The target is the LPP20 lipoprotein from a Betaproteobacteria bacterium.

Target sequence: MTLNRTHIASAAVALALVACSSPKPGTPEFVQKKEEEQQKAVVKTVEQSLSVTPDWYKKNPVDPNALYAKATEASTNRQMAVDRAMHLARKELAQQLGARVSATIRDFATDSDKSNDDFQTQIKAVGESVALDVNLAGYVRENDEVVAEGGKYRAFVMLRYPIGEINKVIASQVKKNAALEKKVEASEAWKQLEKEIEAAKKK

Starting nanobody, numbered sequentially along the chain: QVQLVESGGGLVQAGGSLRLSCAASGSIFSSDIMGWYRQAPGKQRELVAAILSASSIGYADSVKGRFTLSRDNAKNTVYLQMNSLKPEDTAVYYCNVWQDGQYWGQGTQVTVSS

Here is the predicted structure of the unmutated complex.
Amino acid sequence: MTLNRTHIASAAVALALVACSSPKPGTPEFVQKKEEEQQKAVVKTVEQSLSVTPDWYKKNPVDPNALYAKATEASTNRQMAVDRAMHLARKELAQQLGARVSATIRDFATDSDKSNDDFQTQIKAVGESVALDVNLAGYVRENDEVVAEGGKYRAFVMLRYPIGEINKVIASQVKKNAALEKKVEASEAWKQLEKEIEAAKKK
Amino acid sequence: QVQLVESGGGLVQAGGSLRLSCAASGSIFSSDIMGWYRQAPGKQRELVAAILSASSIGYADSVKGRFTLSRDNAKNTVYLQMNSLKPEDTAVYYCNVWQDGQYWGQGTQVTVSS
């Protein structure tokens, strides 16, 4: 009886509950509420991603004597998340190293050589070859972290490639190409780099 | 210092498509979090889409299924492919990157006529 009267009177009570809990469609209040809900959902999605993102991942290092690369990946398998993030970070680091190597060798050359098309083609090829080597020896895991993200693991990694390793790659590229070595041999910066590599071999 | 340059805006009829581009330069990593916001006249700027990684992209519900965010890491450029455009999509679209703060482009106008 009470439930049936509430069900018949529920047309009024259900309307009261609907009116108390939600604005009616087509009203300014309904439009405003819908827009607020949509905006909150977008903010919540981005905020969830940013809230699991470590502060160290968002702060880009400032160190001219190293290269840095970072990556993040997610997987239902923790180790897979780490492996994917590491792979991407090494790939990004190799790309940066290739650019750094070619720019540095170019800077060792004379202004005459810098304007030479064969030299520019040679330098580009060196940088591209270095950039393709994603199995970089000598990088350091600067930071890493794995967090829960919904039903997945998300890995964050940052890699550093120190100046000593950068210099070794530069020297290797120059020394294995007699034409490049000839074009940079008079450079004081090249001679200084060679000295630093020899000093580092002593430990 | 990051510089962001948007392009690809314009006037388009409802149901049409546009592709916005945002080229980033300066002190930027290819894995920095980037996104698009939009601001219609008289409204607050709202997030449209953001990319955390190739496998982690968030969209506003109002654009999900119609807009696709992608990134070209070699060019440090993000793209917003906008399909099935509606007059409600009319706004200035701003590119954004999150680092130790947020950096913004100057914006590109998108106008969708009925």
């Amino acid at each position: 009886m009470t439930l049936n009267r509430t069900h018949i009177a529920s047309a009024a009570v259900a309307l009261a509950l609907v009116a108390c809990s939600s604005p009616k469609p087509g009203t300014p209040e309904f439009v405003q509420k819908k827009e607020e809900e949509q905006q909150k959902a977008v903010v919540k999605t981005v905020e969830q991603s940013l809230s699991v993102t470590p502060d160290w991942y968002k702060k880009n290092p400032v160190d001219p004597n190293a290269l840095y690369a970072k990556a993040t990946e997610a997987s239902t398998n923790r180790q897979m998340a780490v492996d994917r993030a590491m792979h991407l970070a090494r790939k990004e680091l190799a790309q940066q190293l290739g650019a750094r190597v070619s720019a540095t060798i170019r800077d060792f050359a004379t202004d005459s050589d810098k304007s030479n098309d064969d030299f520019q083609t040679q330098i580009k090829a060196v940088g591209e070859s270095v950039a393709l080597d994603v199995n970089l020896a000598g990088y350091v895991r600067e930071n890493d972290e794995v967090v829960a993200e919904g039903g997945k693991y998300r890995a964050f990694v940052m890699l550093r490639y120190p100046i000593g390793e950068i210099n070794k790659v530069i020297a290797s590229q120059v020394k294995k190409n007699a034409a490049l070595e000839k074009k940079v041999e008079a450079s004081e910066a090249w001679k200084q780099l060679e000295k630093e590599i020899e000093a580092a071999k002593k430990k | 210092q990051v510089q962001l340059v948007e392009s690809g805006g314009g006037l388009v009829q409802a149901g049409g498509s546009l592709r916005l581009s945002c080229a980033a330069s300066g002190s930027i990593f290819s894995s920095d979090i980037m996104g698009w916001y939009r601001q219609a006249p008289g409204k607050q700027r709202e997030l449209v889409a953001a990319i955390l990684s190739a496998s982690s992209i968030g969209y506003a519900d109002s654009v999900k299924g119609r807009f696709t965010l992608s990134r070209d890491n070699a060019k440090n450029t993000v793209y917003l492919q906008m399909n099935s455009l509606k007059p409600e999509d009319t706004a200035v679209y701003y590119c954004n990157v999150w680092q130790d703060g947020q950096y913004w482009g100057q914006g590109t106008q998108v106008t969708v006529s009925s």

All structures and effects on binding here are computed, not measured, and each outcome reflects how a structure prediction model rates the interface.

## Variant 1: A54E

The binder's Ala54, in the CDR2 loop, has no consistent contact with the target. Changing it to glutamate is predicted to boost binding, so this variant becomes the reference, the design that the next mutation builds on and is compared with. Glu54 finds no lasting partner either, which leaves the gain unexplained.

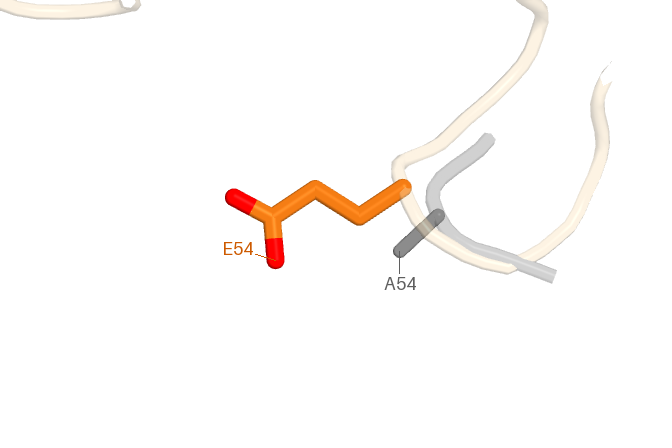
A54E, with the old side chain gray and the new one orange; target residues are blue in close-ups, but none is near enough to appear here. The close-ups each come from a single predicted structure, whose polar contacts are dashed; a bond that most other predictions lack is treated as absent in the text.

## Variant 2: I33P

Proline replaces Ile33 in CDR1, which rests against the target's Leu50, Thr53 and Tyr57. The mutation is computed to be unfavorable and is dropped. The binder shifts, Pro33 keeps only Leu50, and framework Leu47 loses the target's Val46. Proline probably fills the space less well and constrains the backbone.

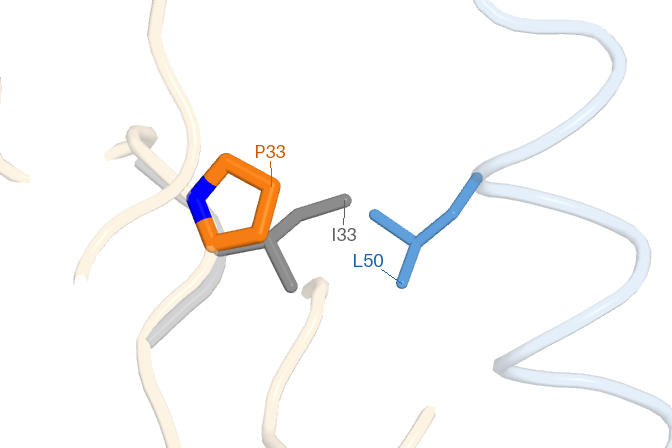
I33P beside target Leu50, with the old binder laid onto the new pose.

## Variant 3: D100W

Asp100 in CDR3 shares a backbone hydrogen bond with the target's Lys58 and leans on Lys59. Tryptophan here brings a large predicted loss, so aspartate stays. The model cannot place this variant reliably, perhaps because the indole ring is too bulky for the site.

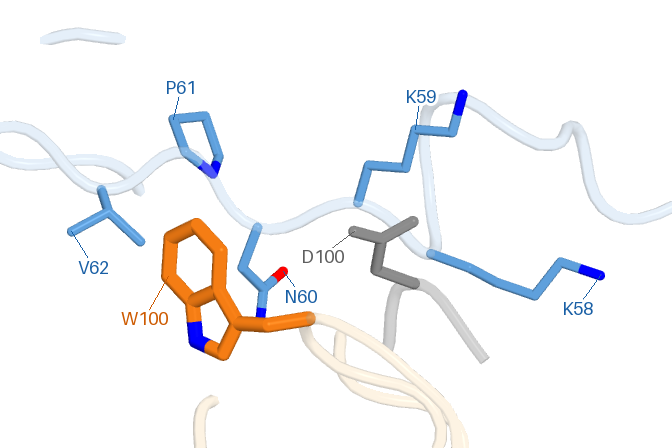
D100W laid onto the earlier pose, near target residues Lys58 through Val62.

## Variant 4: D32Y and S56P

In CDR1, Asp32 forms a hydrogen bond with the target's Asn60 and a salt bridge with Lys70. In CDR2, Ser56 hydrogen-bonds to the target's Arg154. Mutating both is predicted to diminish binding sharply, and neither change is kept. No dependable pose emerges. Losing those polar links is a plausible cause, though the two effects cannot be separated.

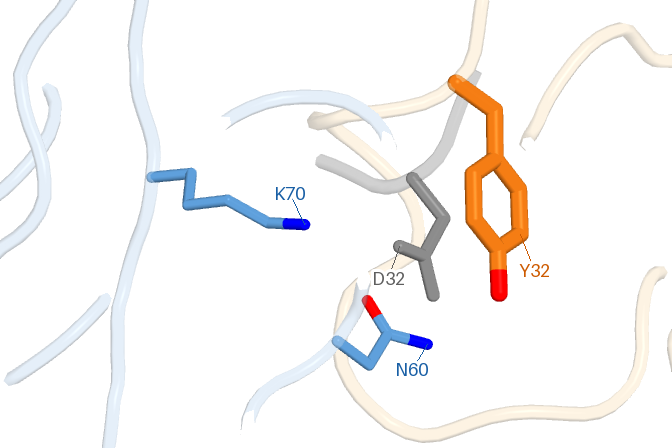
D32Y with target Asn60 and Lys70.

## Variant 5: I33D

This time the binder's Ile33, which contacts the target's Leu50, Thr53 and Tyr57, becomes aspartate. The variant is far inferior by the score and is discarded. Its placement is uncertain, but burying a charge against this largely nonpolar patch would be costly. Like the proline result, this suggests a need for a substantial hydrophobic side chain.

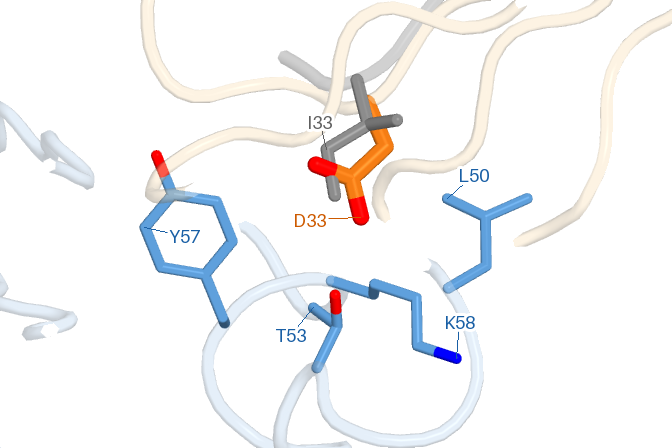
I33D laid onto the earlier pose, with target Leu50, Thr53, Tyr57 and Lys58.

## Variant 6: F29I and D32Y

Two CDR1 residues change: Phe29, which lies against the target's Asn60, Tyr68 and Lys70, and Asp32, which bonds to Asn60 and Lys70. The pair is computed to be strongly unfavorable, and the reference stands. Again the model settles on no trustworthy arrangement. Both variants containing D32Y fare badly, which casts suspicion on losing the salt bridge, but neither tests that mutation alone.

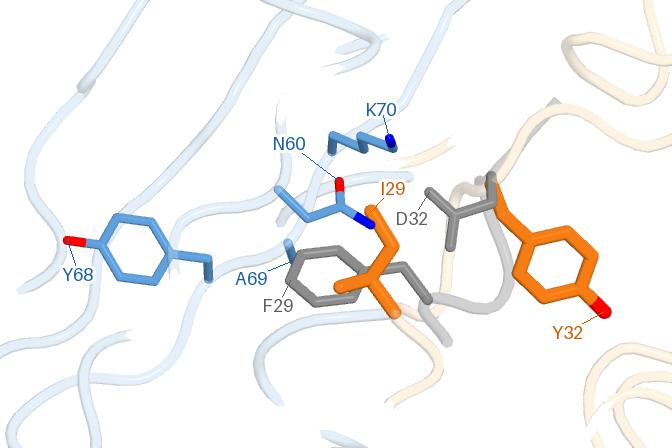
F29I and D32Y laid onto the earlier pose, with target Asn60, Tyr68, Ala69 and Lys70.

## Variant 7: S31N and Q99M

Ser31 in CDR1 touches the target's Lys70 and hydrogen-bonds to its backbone, while its own backbone bonds to the target's Tyr57. Gln99 in CDR3 rests on the target's Asn60. Replacing them with asparagine and methionine yields a predicted gain, and both mutations join A54E in the reference.

Asn31 keeps serine's contacts and also reaches the target's Ala71, whereas Met99 only grazes Lys58 and Asn60. Two other binder residues gain hydrogen bonds to the target: Ser27 through its backbone to Asn60, and Trp98 to the backbone of Leu50. The loops may sit more snugly, but neither mutation can be credited individually.

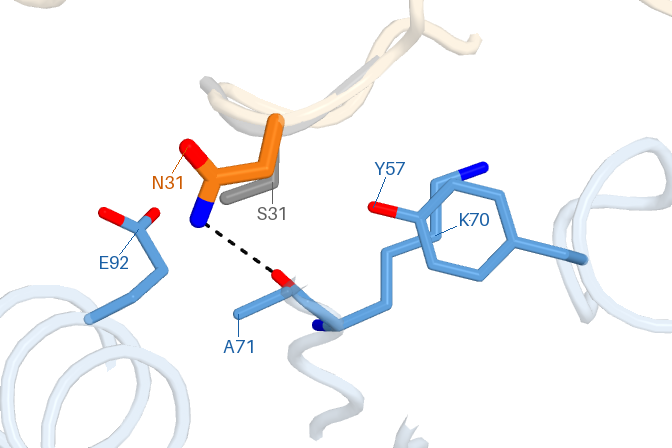
S31N among target Tyr57, Lys70, Ala71 and Glu92.

## Variant 8: S53R

Arginine replaces Ser53 in CDR2, a hydrogen-bond partner of the target's Glu73. This is predicted to diminish binding, so serine remains.

Arg53 gives up Glu73, hydrogen-bonds to the target's Ser49 and Thr53, and lies along Thr72, Arg154 and Phe156. The binder moves, and its Asn31 and Ile33 both lose the target's Tyr57. The new contacts probably fail to offset that disruption and the positive charge now close to Arg154.

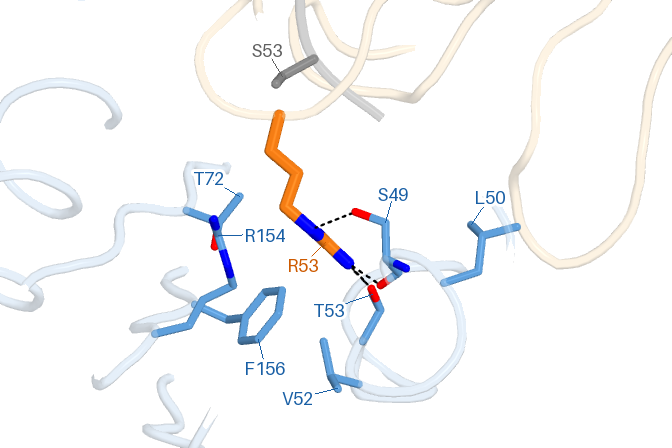
S53R with nearby target residues including Ser49, Thr53, Thr72, Arg154 and Phe156.

## Variant 9: L52D

Leu52 in CDR2 sits against the target's Arg154. Swapping it for aspartate gives a large predicted loss and is not carried forward. Although an acid could in principle pair with arginine, no reliable pose results. Leucine's nonpolar bulk seems to matter more here than an opposite charge.

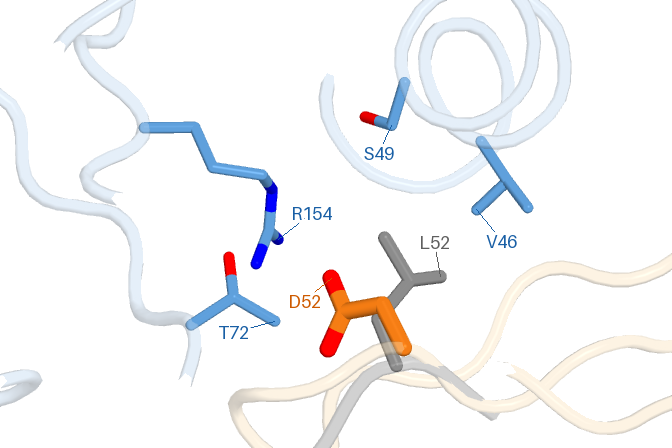
L52D laid onto the earlier pose, with target Val46, Ser49, Thr72 and Arg154.

## Variant 10: M99Q and D100G

In CDR3, Met99, which brushes the target's Lys58 and Asn60, reverts to glutamine, while Asp100, which contacts Lys58 and Lys59, becomes glycine. The result is inferior by the score and is set aside.

Gln99 makes similarly faint contacts, and Gly100 keeps the backbone bond to Lys58 but loses Lys59. The binder's Ser27 and Trp98 lose their hydrogen bonds, though its Asn73 gains one to the target's Glu92. Glycine may loosen the loop, but the reversion could also contribute.

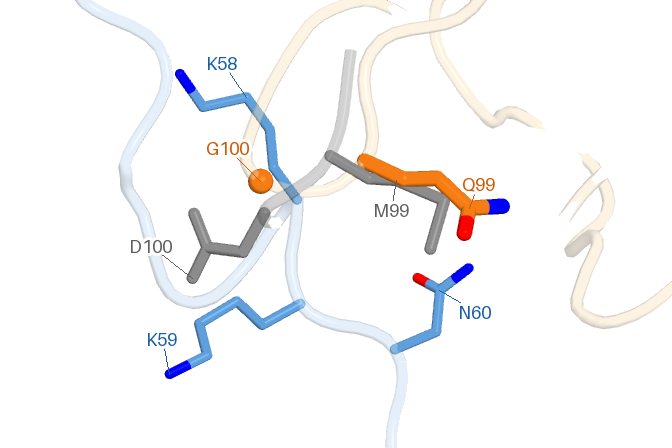
M99Q and D100G beside target Lys58, Lys59 and Asn60.

## Variant 11: S55P

Ser55 in CDR2 hydrogen-bonds to the target's Glu73. Proline here is computed to be unfavorable, leaving the reference unchanged. Pro55 still touches Glu73 but cannot donate a hydrogen bond, a likely reason for the loss. The pose also shifts: the binder's Asn73 gains a bond to the target's Glu92, while its Trp98 loses the Leu50 bond and contact with the target's Lys58.

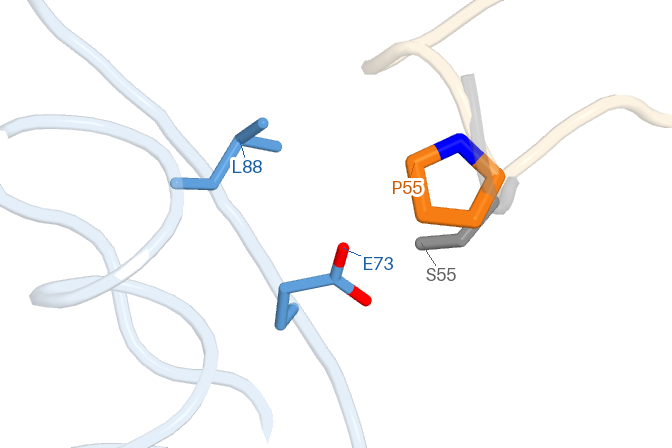
S55P near target Glu73 and Leu88, with the old binder laid onto the new pose.

## Variant 12: W98D

Trp98 in CDR3 lies against the target's Leu50 and Lys58 and bonds to the Leu50 backbone. Aspartate in its place is predicted to diminish binding greatly and is rejected. Asp98 retains only Lys58, and the binder's Ser27, Leu52 and Asp100 also lose contacts. A short, charged side chain probably cannot cover Leu50 as the ring does.

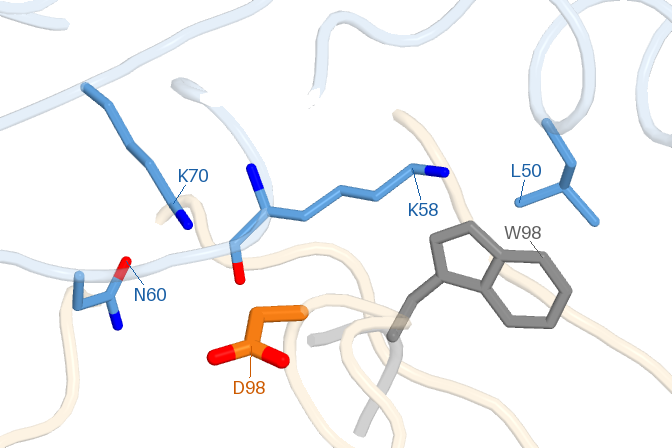
W98D with target Leu50, Lys58, Asn60 and Lys70.

## Variant 13: D100L

Leucine replaces the binder's Asp100, next to the target's Lys58 and Lys59. Predicted binding is essentially unchanged, so the reference keeps aspartate. Leu100 preserves the backbone bond and touches the target's Asp55, Lys58 and Lys59, while the binder's Trp98 loses its hydrogen bond. The negative charge appears dispensable, which points to size as the trouble with D100W.

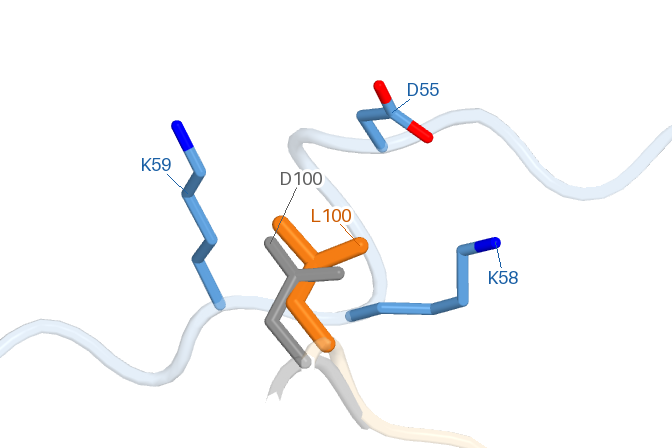
D100L beside target Asp55, Lys58 and Lys59.

## Variant 14: S56Y

Ser56 in CDR2, hydrogen-bonded to the target's Arg154, becomes tyrosine. The predicted loss is large, and serine stays. Tyr56 merely skims the target's Thr45, Ser49 and Arg154. In the altered pose, the binder's Leu52 leaves Arg154, and its Asn31 and Ile33 lose the target's Tyr57. The ring probably cannot fit where serine makes its bond.

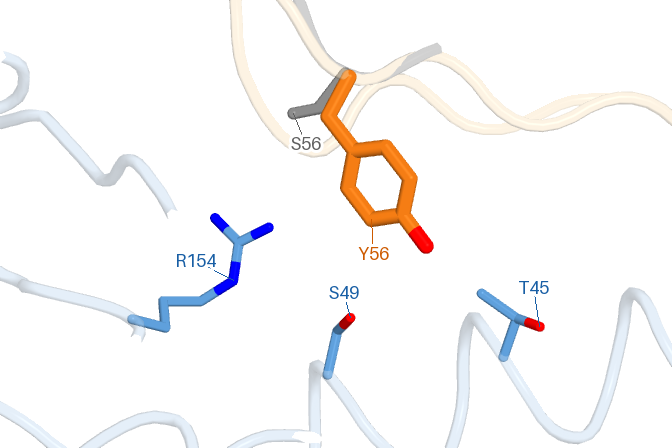
S56Y near target Thr45, Ser49 and Arg154, with the old binder laid onto the new pose.

## Variant 15: W98F

Phenylalanine replaces the binder's Trp98, which contacts the target's Leu50 and Lys58 and hydrogen-bonds to the Leu50 backbone. This variant is superior by the score and becomes the reference.

Phe98 lacks the hydrogen bond but keeps both neighbors and adds the target's Thr53, while the binder's Met99 settles against Asn60. Taken with W98D, this suggests that a well-fitting hydrophobic ring matters more than the bond.

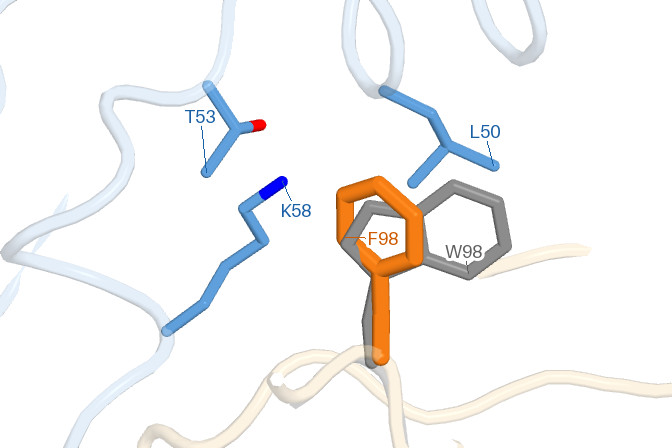
W98F with target Leu50, Thr53 and Lys58.

## Variant 16: F29S and G58V

Phe29 in CDR1 now contacts the target's Asn60, Pro61, Tyr68 and Lys70, while Gly58 in CDR2 just reaches Val46. Changing them to serine and valine is computed to be unfavorable, and neither is retained.

Ser29 keeps only Lys70, and Val58 meets the target's Val42. The binder slides, moving its Leu47 from the target's Val46 and Glu47 to Val42 and Val43, and pulling its Ile33 off Tyr57. The lost ring, the added bulk or both could be responsible.

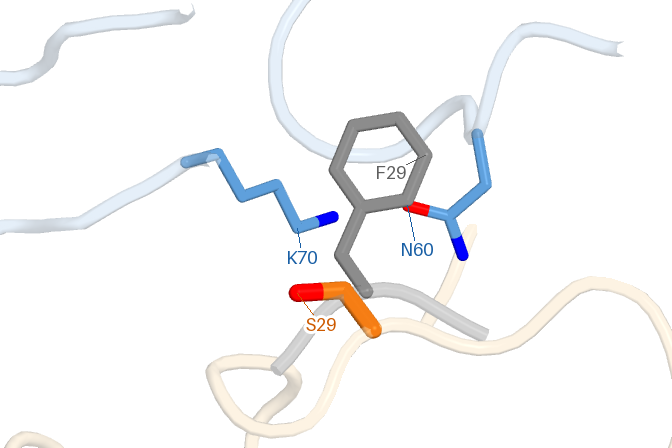
F29S near target Asn60 and Lys70, with the old binder laid onto the new pose.

## What this target wants

The best design carries S31N, A54E, W98F and Q99M. It is far superior to the start by the score, though its predicted interface is only moderately confident.

Final sequence: QVQLVESGGGLVQAGGSLRLSCAASGSIFSNDIMGWYRQAPGKQRELVAAILSESSIGYADSVKGRFTLSRDNAKNTVYLQMNSLKPEDTAVYYCNVFMDGQYWGQGTQVTVSS

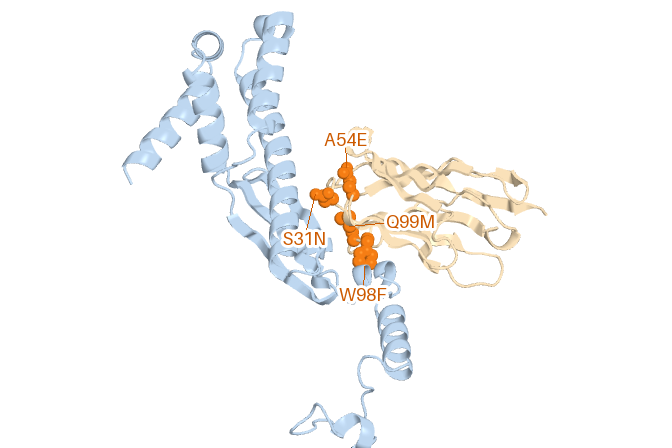
The final complex, with the target pale blue, the binder pale orange and side chains that differ from the start as orange spheres.

The predictions favor hydrophobic binder residues around the target's Leu50, Thr53 and Tyr57: isoleucine at 33 and an aromatic ring at 98, preferably phenylalanine. They also favor leucine at 52, against the target's Arg154. Small hydrogen-bonding side chains suit the neighboring CDR2 positions, with Ser53 and Ser55 facing the target's Glu73 and Ser56 facing Arg154.

In CDR1, the preferred set is aromatic Phe29, polar Asn31 and acidic Asp32 around the target's Lys70, although these positions, like 99, are tested only in pairs. Position 100 bonds through its backbone and accepts aspartate or leucine.

The predictions argue against acids at 33, 52 and 98, proline at 33 and 55, and very large side chains at 53, 56 and 100.